The binder covers a patch of strands and loops on a DUF4906 domain-containing protein from Chitinophaga. The strands present isoleucines alongside positively charged lysines and an arginine. One neighboring loop offers a leucine among small polar residues, and another offers alanines and a threonine.

Target sequence: MLTIKNYASKLGAVAILLGVTFAACKDDDAPASPTLRSKEFKLIKAISLTDSTQIGTVKLSENLDSSVNLSLTLSKTTKDTAHKVYVIYGVAATPLTDTIFKGNLTGTGASASVDIWKNLKTVTVNGQVRNFRYDSALAISAFAKVRFSAAKDSVIAIGNILKSAK

Starting binder, a helical miniprotein of 74 residues: SEVAEIIAAFLEAGQDAAALRRIQRRIRRYKRRRREPLSGDEYDRVIVAVVYLSENLGKNPEIRRVIDLLRALL

Backbone model:
């Protein structure tokens, strides 16, 4: 899974494969494609003891090629601020030590998002590459945490996701 | 709700060790007597309290004990 390596980010496969999907354009009137799965998880404010209102979401979604995306959206951000995003094993109240993701969400003054996984198809477990699917993701115990910035490292959003979500 | 009242009492207690110990006893009593899991709103309030206090924890051991007791409600 989200082992230390080998999750292939795949930007390079941009798709000239496209040229090909194509012909399908004429078939856009065809019967519906298979329904792709998605699930959203709540992020709540963590800026005071008394305000636990929702400030964002984490969305797990399945792609046509069976790869998965995981994205984090804050509904309100601070313009030009690099908000620090973490996804960590465990639950928010009792975190484990290993981190699945660490990155930045650039604030816009309004809603903004970051991709945690994009087109993830495989993970490495004990040196073995294994398929990674939508249901594999849902089996992970994890939570998301967002800090305001490197300079102001207070937590602004928190939420249990995937298997840890209620 | 009792969770909201516990959090309000904690805000009023600040760093007062005796007040914090009364809150610890109140949380233990609540856990022992409750019949239902936390509601969604109560669950969120406890998560936020644990996270917020853990991030802003000073050296006060009574606050650390409050955090542990709140965590045990989840």
């Amino acid at each position: 899974m989200l082992t230390i390596k080998n999750y292939a980010s795949k930007l390079g496969a941009v798709a000239i494969l496209l040229g090909v999907t194509f012909a399908a354009c004429k078939d856009d009137d065809a019967p519906a494609s298979p329904t792709l799965r998605s699930k959203e998880f709540k992020l709540i404010k963590a800026i005071s003891l008394t305000d636990s209102t929702q400030i964002g979401t984490v969305k797990l979604s399945e792609n046509l090629d069976s790869s998965v995306n995981l994205s984090l959206t804050l509904s309100k951000t601070t313009k030009d601020t690099a908000h620090k995003v973490y996804v960590i094993y465990g639950v928010a109240a009792t975190p484990l030590t290993d981190t699945i993701f660490k990155g930045n969400l650039t604030g816009t003054g309004a809603s903004a998002s970051v991709d945690i996984w994009k087109n993830l198809k495989t993970v490495t477990v004990n040196g073995q590459v294994r398929n990674f699917r939508y249901d594999s993701a849902l089996a992970i115990s994890a939570f998301a945490k967002v800090r305001f910035s490197a300079a102001k490292d207070s937590v602004i959003a928190i939420g249990n996701i995937l298997k840890s979500a209620k | 709700s009792e969770v909201a009242e516990i959090i309000a009492a904690f805000l009023e207690a600040g760093q007062d060790a005796a007040a914090l110990r009364r809150i610890q006893r109140r949380i233990r009593r609540y856990k022992r007597r409750r019949r239902e899991p936390l509601s969604g709103d109560e669950y969120d309030r406890v998560i936020v309290a644990v996270v917020y206090l853990s991030e802003n924890l000073g050296k006060n051991p009574e606050i650390r004990r409050v955090i542990d007791l709140l965590r045990a409600l989840l």

All structures and binding outcomes here come from computation, not from measurement.

In the starting model, binder I7, F10 and L11 on helix 1 and Y52 and L53 on helix 3 gather around target L49, with Y52 also lying against target I47 and S48. Along helix 3, binder V48 meets target I44 and S52, binder V50 meets target A93, and binder V51 meets target A92 and I158. Salt bridges join binder D44 to target K42 and binder E55 to target K145 and R147. Binder Y43 hydrogen-bonds to target N160, and binder R71, on helix 4, to the backbone of target A93. Mutations always refer to the binder, and each variant is built on the current lead, the best design so far.

The first variant combines L11A with R71L and scores far below the starting design. Alanine still rests against target L49. Leucine at 71 keeps contact with target A93 and T94, but its side chain cannot donate a hydrogen bond, and the bond to the A93 backbone disappears. That loss is a plausible cause, although the pairing prevents a firm assignment.

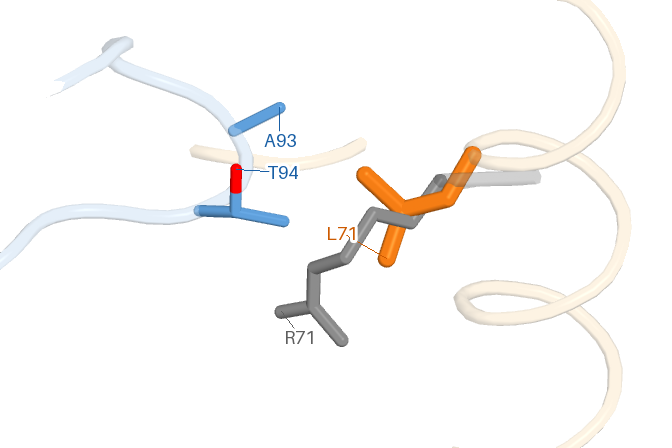
Binder mutation R71L beside target A93 and T94, with the old side chain in gray, the new one in orange and target residues in blue. Dashes in these pictures mark polar contacts in a single prediction; the discussion ignores those that don't recur across predictions.

F10L with V51W is strongly disfavored by the calculation. The binder cannot be placed reliably on the target, so there are no new contacts to read. Tryptophan may be too bulky for the space that valine fills against target A92 and I158, but the change beside target L49 could also contribute.

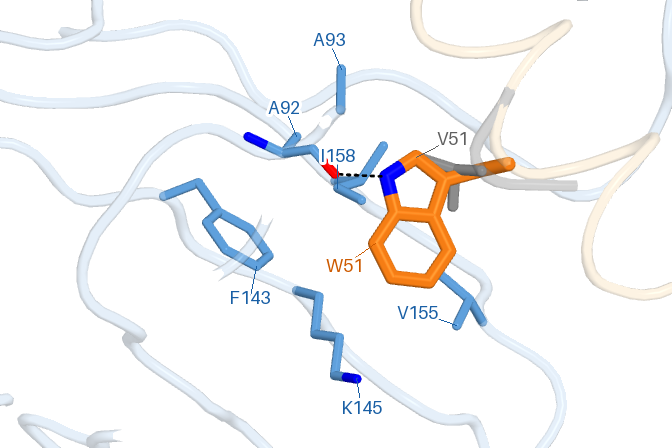
Binder mutation V51W with target A92, A93, F143, K145, V155 and I158.

Together, L11A, G40E and D68R are predicted to boost binding. Glycine 40 on helix 3 has no lasting contact with the target, whereas glutamate reaches target K42 and forms a salt bridge. Alanine 11 only grazes target L49 and T50, and position 68 on helix 4 has no steady partner before or after. Binder Y43 loses its hydrogen bond to target N160, and binder R71 its packing against target A93. The new charge pair is the most visible explanation, though it is not tested alone. All three mutations pass into the current lead.

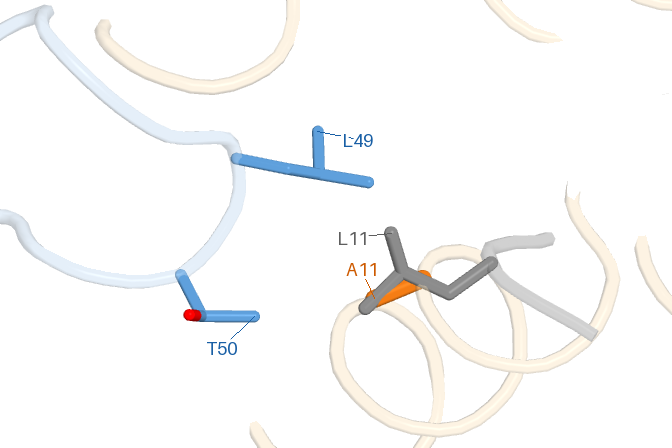
Binder mutation L11A next to target L49 and T50.

With R45T on helix 3, predicted affinity falls. Arginine brushes target T50 and S52, while the shorter threonine brushes only S52, and binder Y43 regains its bond to target N160. These small shifts do not explain the result. The current lead keeps R45.

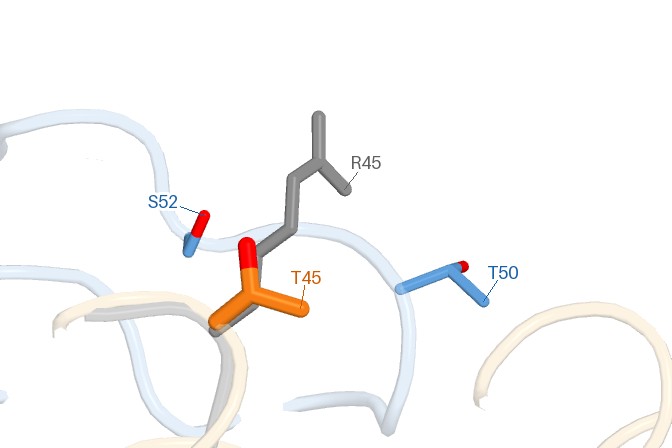
Binder mutation R45T near target T50 and S52.

A11L paired with E40Y is expected to reduce affinity sharply. No dependable bound arrangement emerges. Leucine merely restores the starting residue near target L49, so suspicion falls more naturally on tyrosine, which is bulky and lacks the negative charge that pairs with target K42.

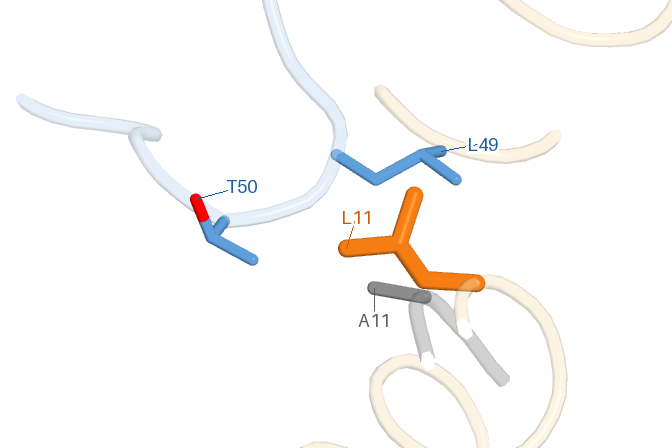
Binder mutation A11L next to target L49 and T50.

The variant carrying I7V and Y52D scores far below the current lead. Valine 7 still touches target L49. Tyrosine 52 spreads across target I47, S48 and L49, but aspartate reaches only L49. The rest of helix 3 adjusts: binder L53 leaves target L49, binder V48 trades target S52 for A46, and binder V51 picks up target V155. Replacing a broad ring with a short, charged group probably suits this largely nonpolar spot poorly.

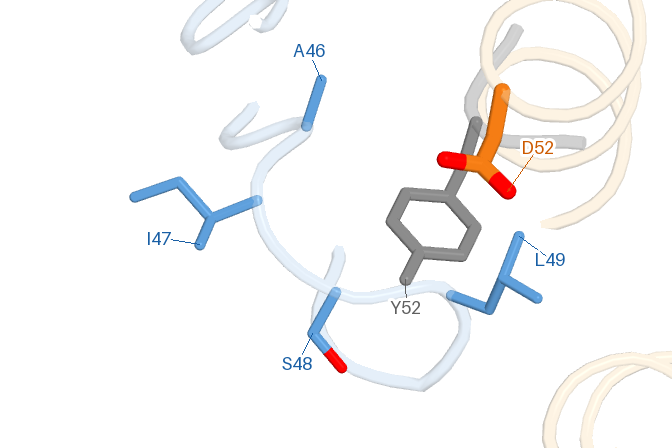
Binder mutation Y52D against target A46, I47, S48 and L49.

I47T, alone on helix 3, is favored by the calculation. The binder's isoleucine skims target A92, A93, I158 and N160, whereas threonine skims only A92. No new contact accounts for the gain. Perhaps a smaller, more polar side chain is easier to accommodate where isoleucine never packs closely. T47 joins the current lead.

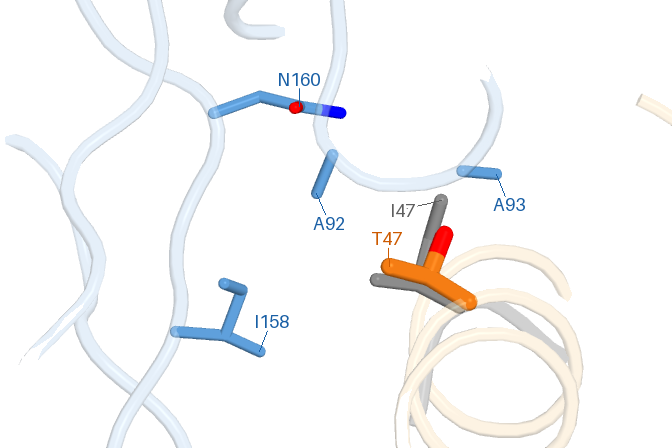
Binder mutation I47T with target A92, A93, I158 and N160.

V48K leaves predicted affinity about unchanged. Valine touches target I44 and S52. Lysine stretches along target I44, A46, L49 and I158, and hydrogen-bonds to S52 and the backbone of K45, S48 and D51. Meanwhile, binder E40 loses its salt bridge to target K42, and binder D44 its packing against target I44. These losses, and the cost of taking a charge out of water, may cancel the gains. More contacts need not mean a better design, and V48 stays.

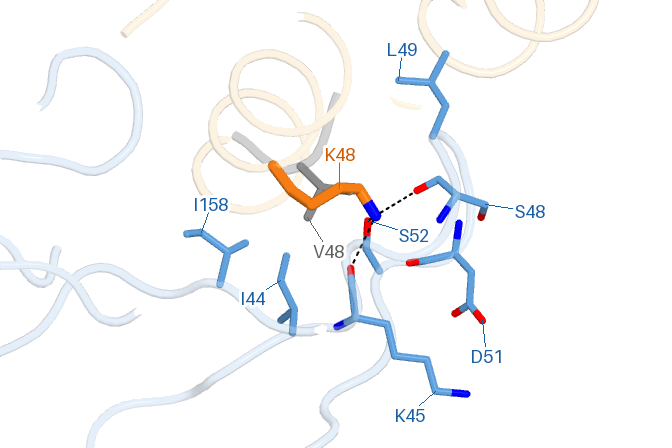
Binder mutation V48K among target I44, K45, S48, L49, D51, S52 and I158.

The combination of I7H, D44N and L74V is predicted to diminish binding. Histidine 7 exchanges nonpolar packing against target L49 for a hydrogen bond to its backbone. Asparagine 44 gives up the salt bridge to target K42 and hardly reaches target I44. Position 74, at the binder's tail, stays in marginal contact with target A93. Poorer cover for target L49 is a reasonable suspect, but the three effects cannot be separated.

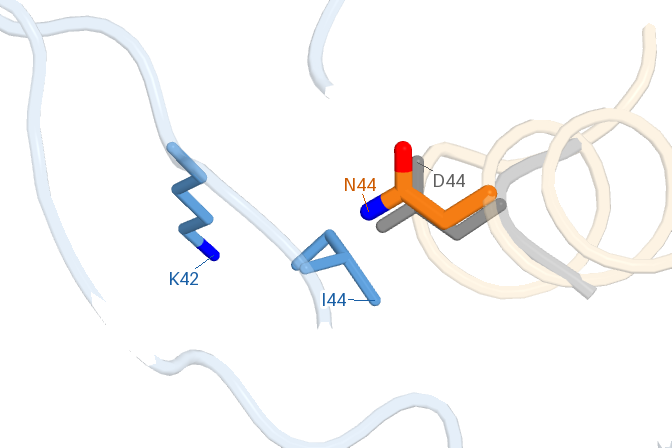
Binder mutation D44N beside target K42 and I44.

Predicted affinity also falls with Y52Q and L74F. Glutamine 52 touches target A46 and hydrogen-bonds to its backbone, but abandons the tyrosine's contacts with target I47, S48 and L49. Phenylalanine 74 settles against target A93 more fully than leucine does. The added contacts apparently fail to make up for the missing ring at 52.

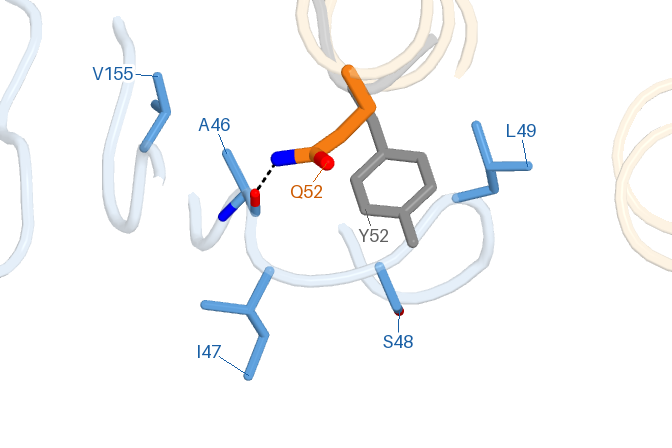
Binder mutation Y52Q with target A46, I47, S48, L49 and V155.

The calculation strongly disfavors I7G with V50L. Glycine has no side chain to lay against target L49 and only grazes T50. Leucine 50 keeps the valine's contact with target A93, while neighboring binder V51 shifts from target A92 to V155. Glycine may both open a gap and weaken helix 1, and the larger leucine may add strain.

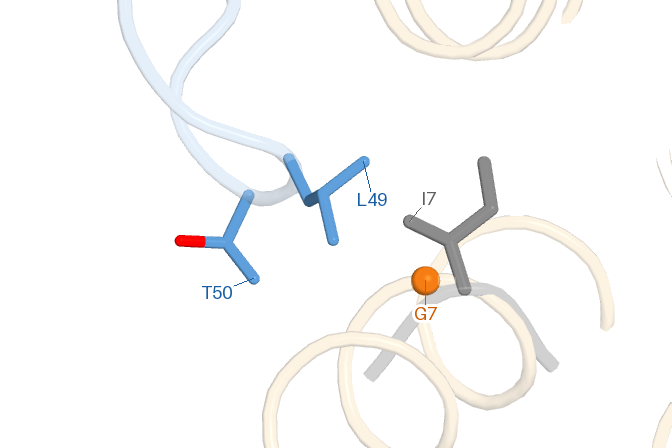
Binder mutation I7G near target L49 and T50.

A variant with A49E, E55N and R71N scores far below the current lead. Neutral asparagine 55 still touches target V155 but forms no salt bridge with target K145 or R147. Asparagine 71 loses the hydrogen bond to the backbone of target A93. Glutamate 49 presses against target L49, from which binder I7 and F10 disengage. Any of these disturbances could be costly.

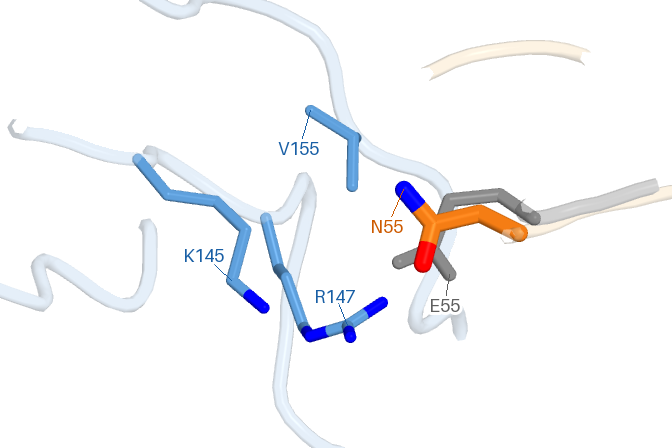
Binder mutation E55N facing target K145, R147 and V155.

I7L, A49V and E55S together are expected to reduce affinity greatly. The model gives no trustworthy placement, so only the old contacts offer clues. Serine cannot replace glutamate's charge opposite target K145 and R147, and the other two mutations change side-chain shapes around target L49.

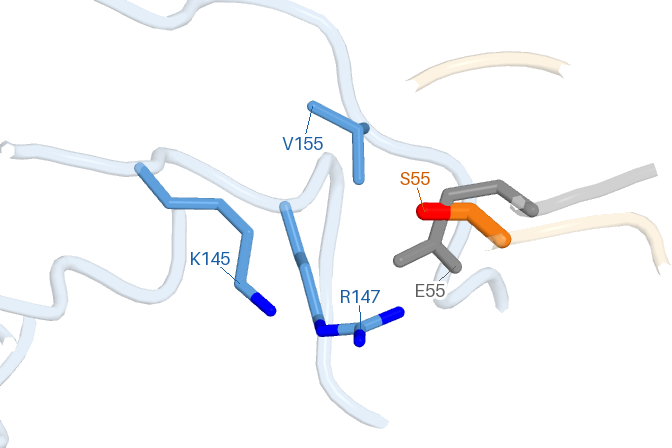
Binder mutation E55S facing target K145, R147 and V155.

A49W with V51I is disfavored by the calculation. Tryptophan 49 lies against target L49, which alanine scarcely reaches, and isoleucine 51 adds target V155 to the existing contacts with A92 and I158. However, binder E55 loses its salt bridge to target K145. The extra bulk may nudge helix 3 away from its preferred fit.

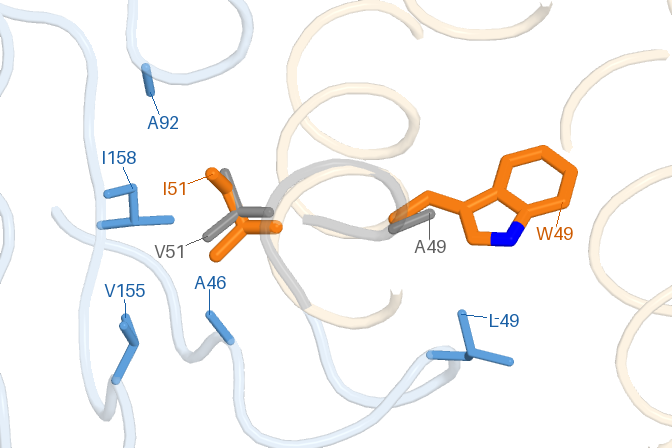
Binder mutations V51I and A49W with target A46, L49, A92, V155 and I158.

With V48R and R71L, predicted affinity falls steeply. Arginine 48 keeps target I44 and S52, adds T50 and D51, and hydrogen-bonds to the backbone of L49, while binder D44 comes away from target I44. Leucine 71 touches target A93 and T94 without the backbone hydrogen bond. Every variant that replaces R71 fares much worse, which suggests that this bond matters, although each carries other mutations.

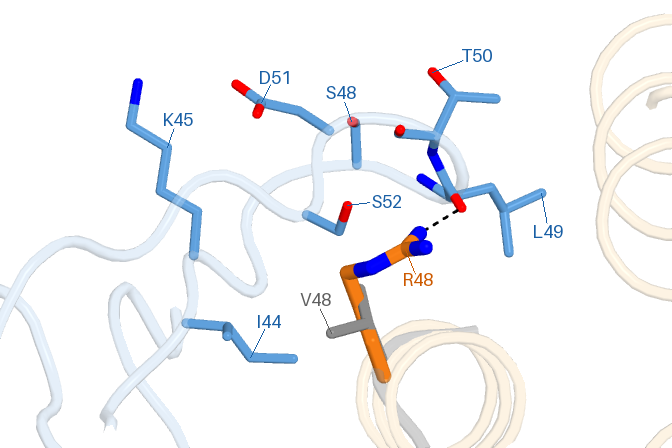
Binder mutation V48R among target I44, K45, S48, L49, T50, D51 and S52.

F10I combined with D44N is expected to enhance affinity. Isoleucine 10 maintains the phenylalanine's contact with target L49. Asparagine 44 stays against target I44 but loses the salt bridge to target K42, which still has binder E40 as a partner. Binder V48 moves from target S52 to A46, and binder R71 gains contact with target T94. D44N also appears in a disfavored variant, so it may simply be tolerated while isoleucine improves the fit; the contacts do not settle this. Both mutations are kept.

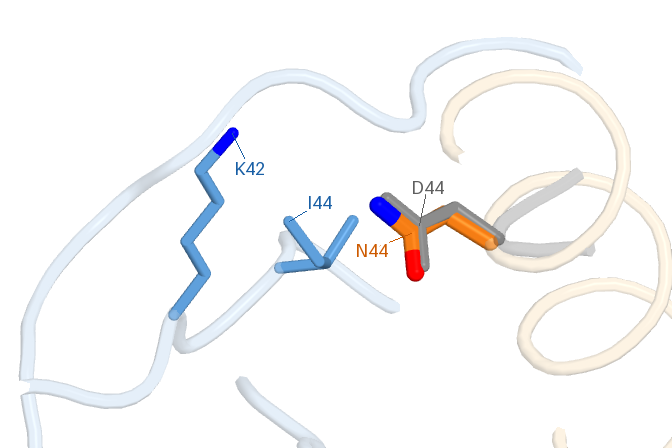
Binder mutation D44N with target K42 and I44.

This variant is the best overall. It carries F10I, L11A, G40E, D44N, I47T and D68R, scores far above the starting design, and has a confidently predicted interface.

Final sequence: SEVAEIIAAIAEAGQDAAALRRIQRRIRRYKRRRREPLSEDEYNRVTVAVVYLSENLGKNPEIRRVIRLLRALL

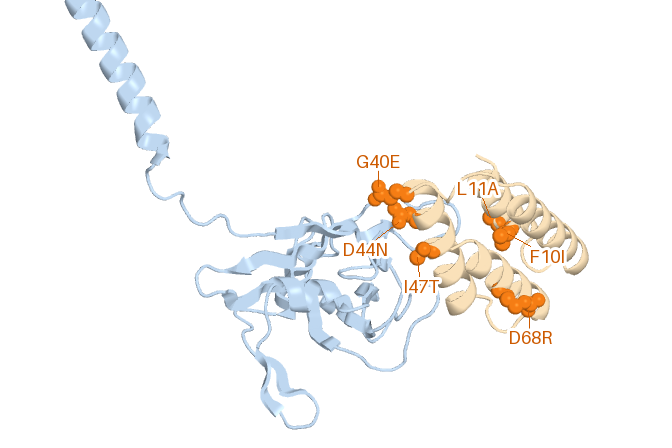
The whole final complex, with the target in pale blue, the binder in pale orange and side chains that differ from the start as orange spheres.

The predictions favor a binder that surrounds target L49 with nonpolar side chains: isoleucines at binder positions 7 and 10, leucine at 53, and a tyrosine at 52 that also covers target I47 and S48. Alanine suffices at 11. Compact valines at binder positions 48, 50 and 51 suit the surface formed by target I44, A46, A92, A93 and I158. Nearby on the binder, threonine is preferred to isoleucine at 47 and arginine to threonine at 45, each shown by a single mutation.

Around this core, the predictions favor glutamate at binder position 40 for target K42, glutamate at 55 for target K145 and R147, and arginine at 71 for the backbone of target A93. With E40 present, binder position 44 can be neutral. The warnings come from combined mutations and are therefore less certain: avoid glycine or histidine at binder position 7, smaller polar residues at 52, added bulk at 49 to 51, and loss of the charged side chains at 40, 55 and 71.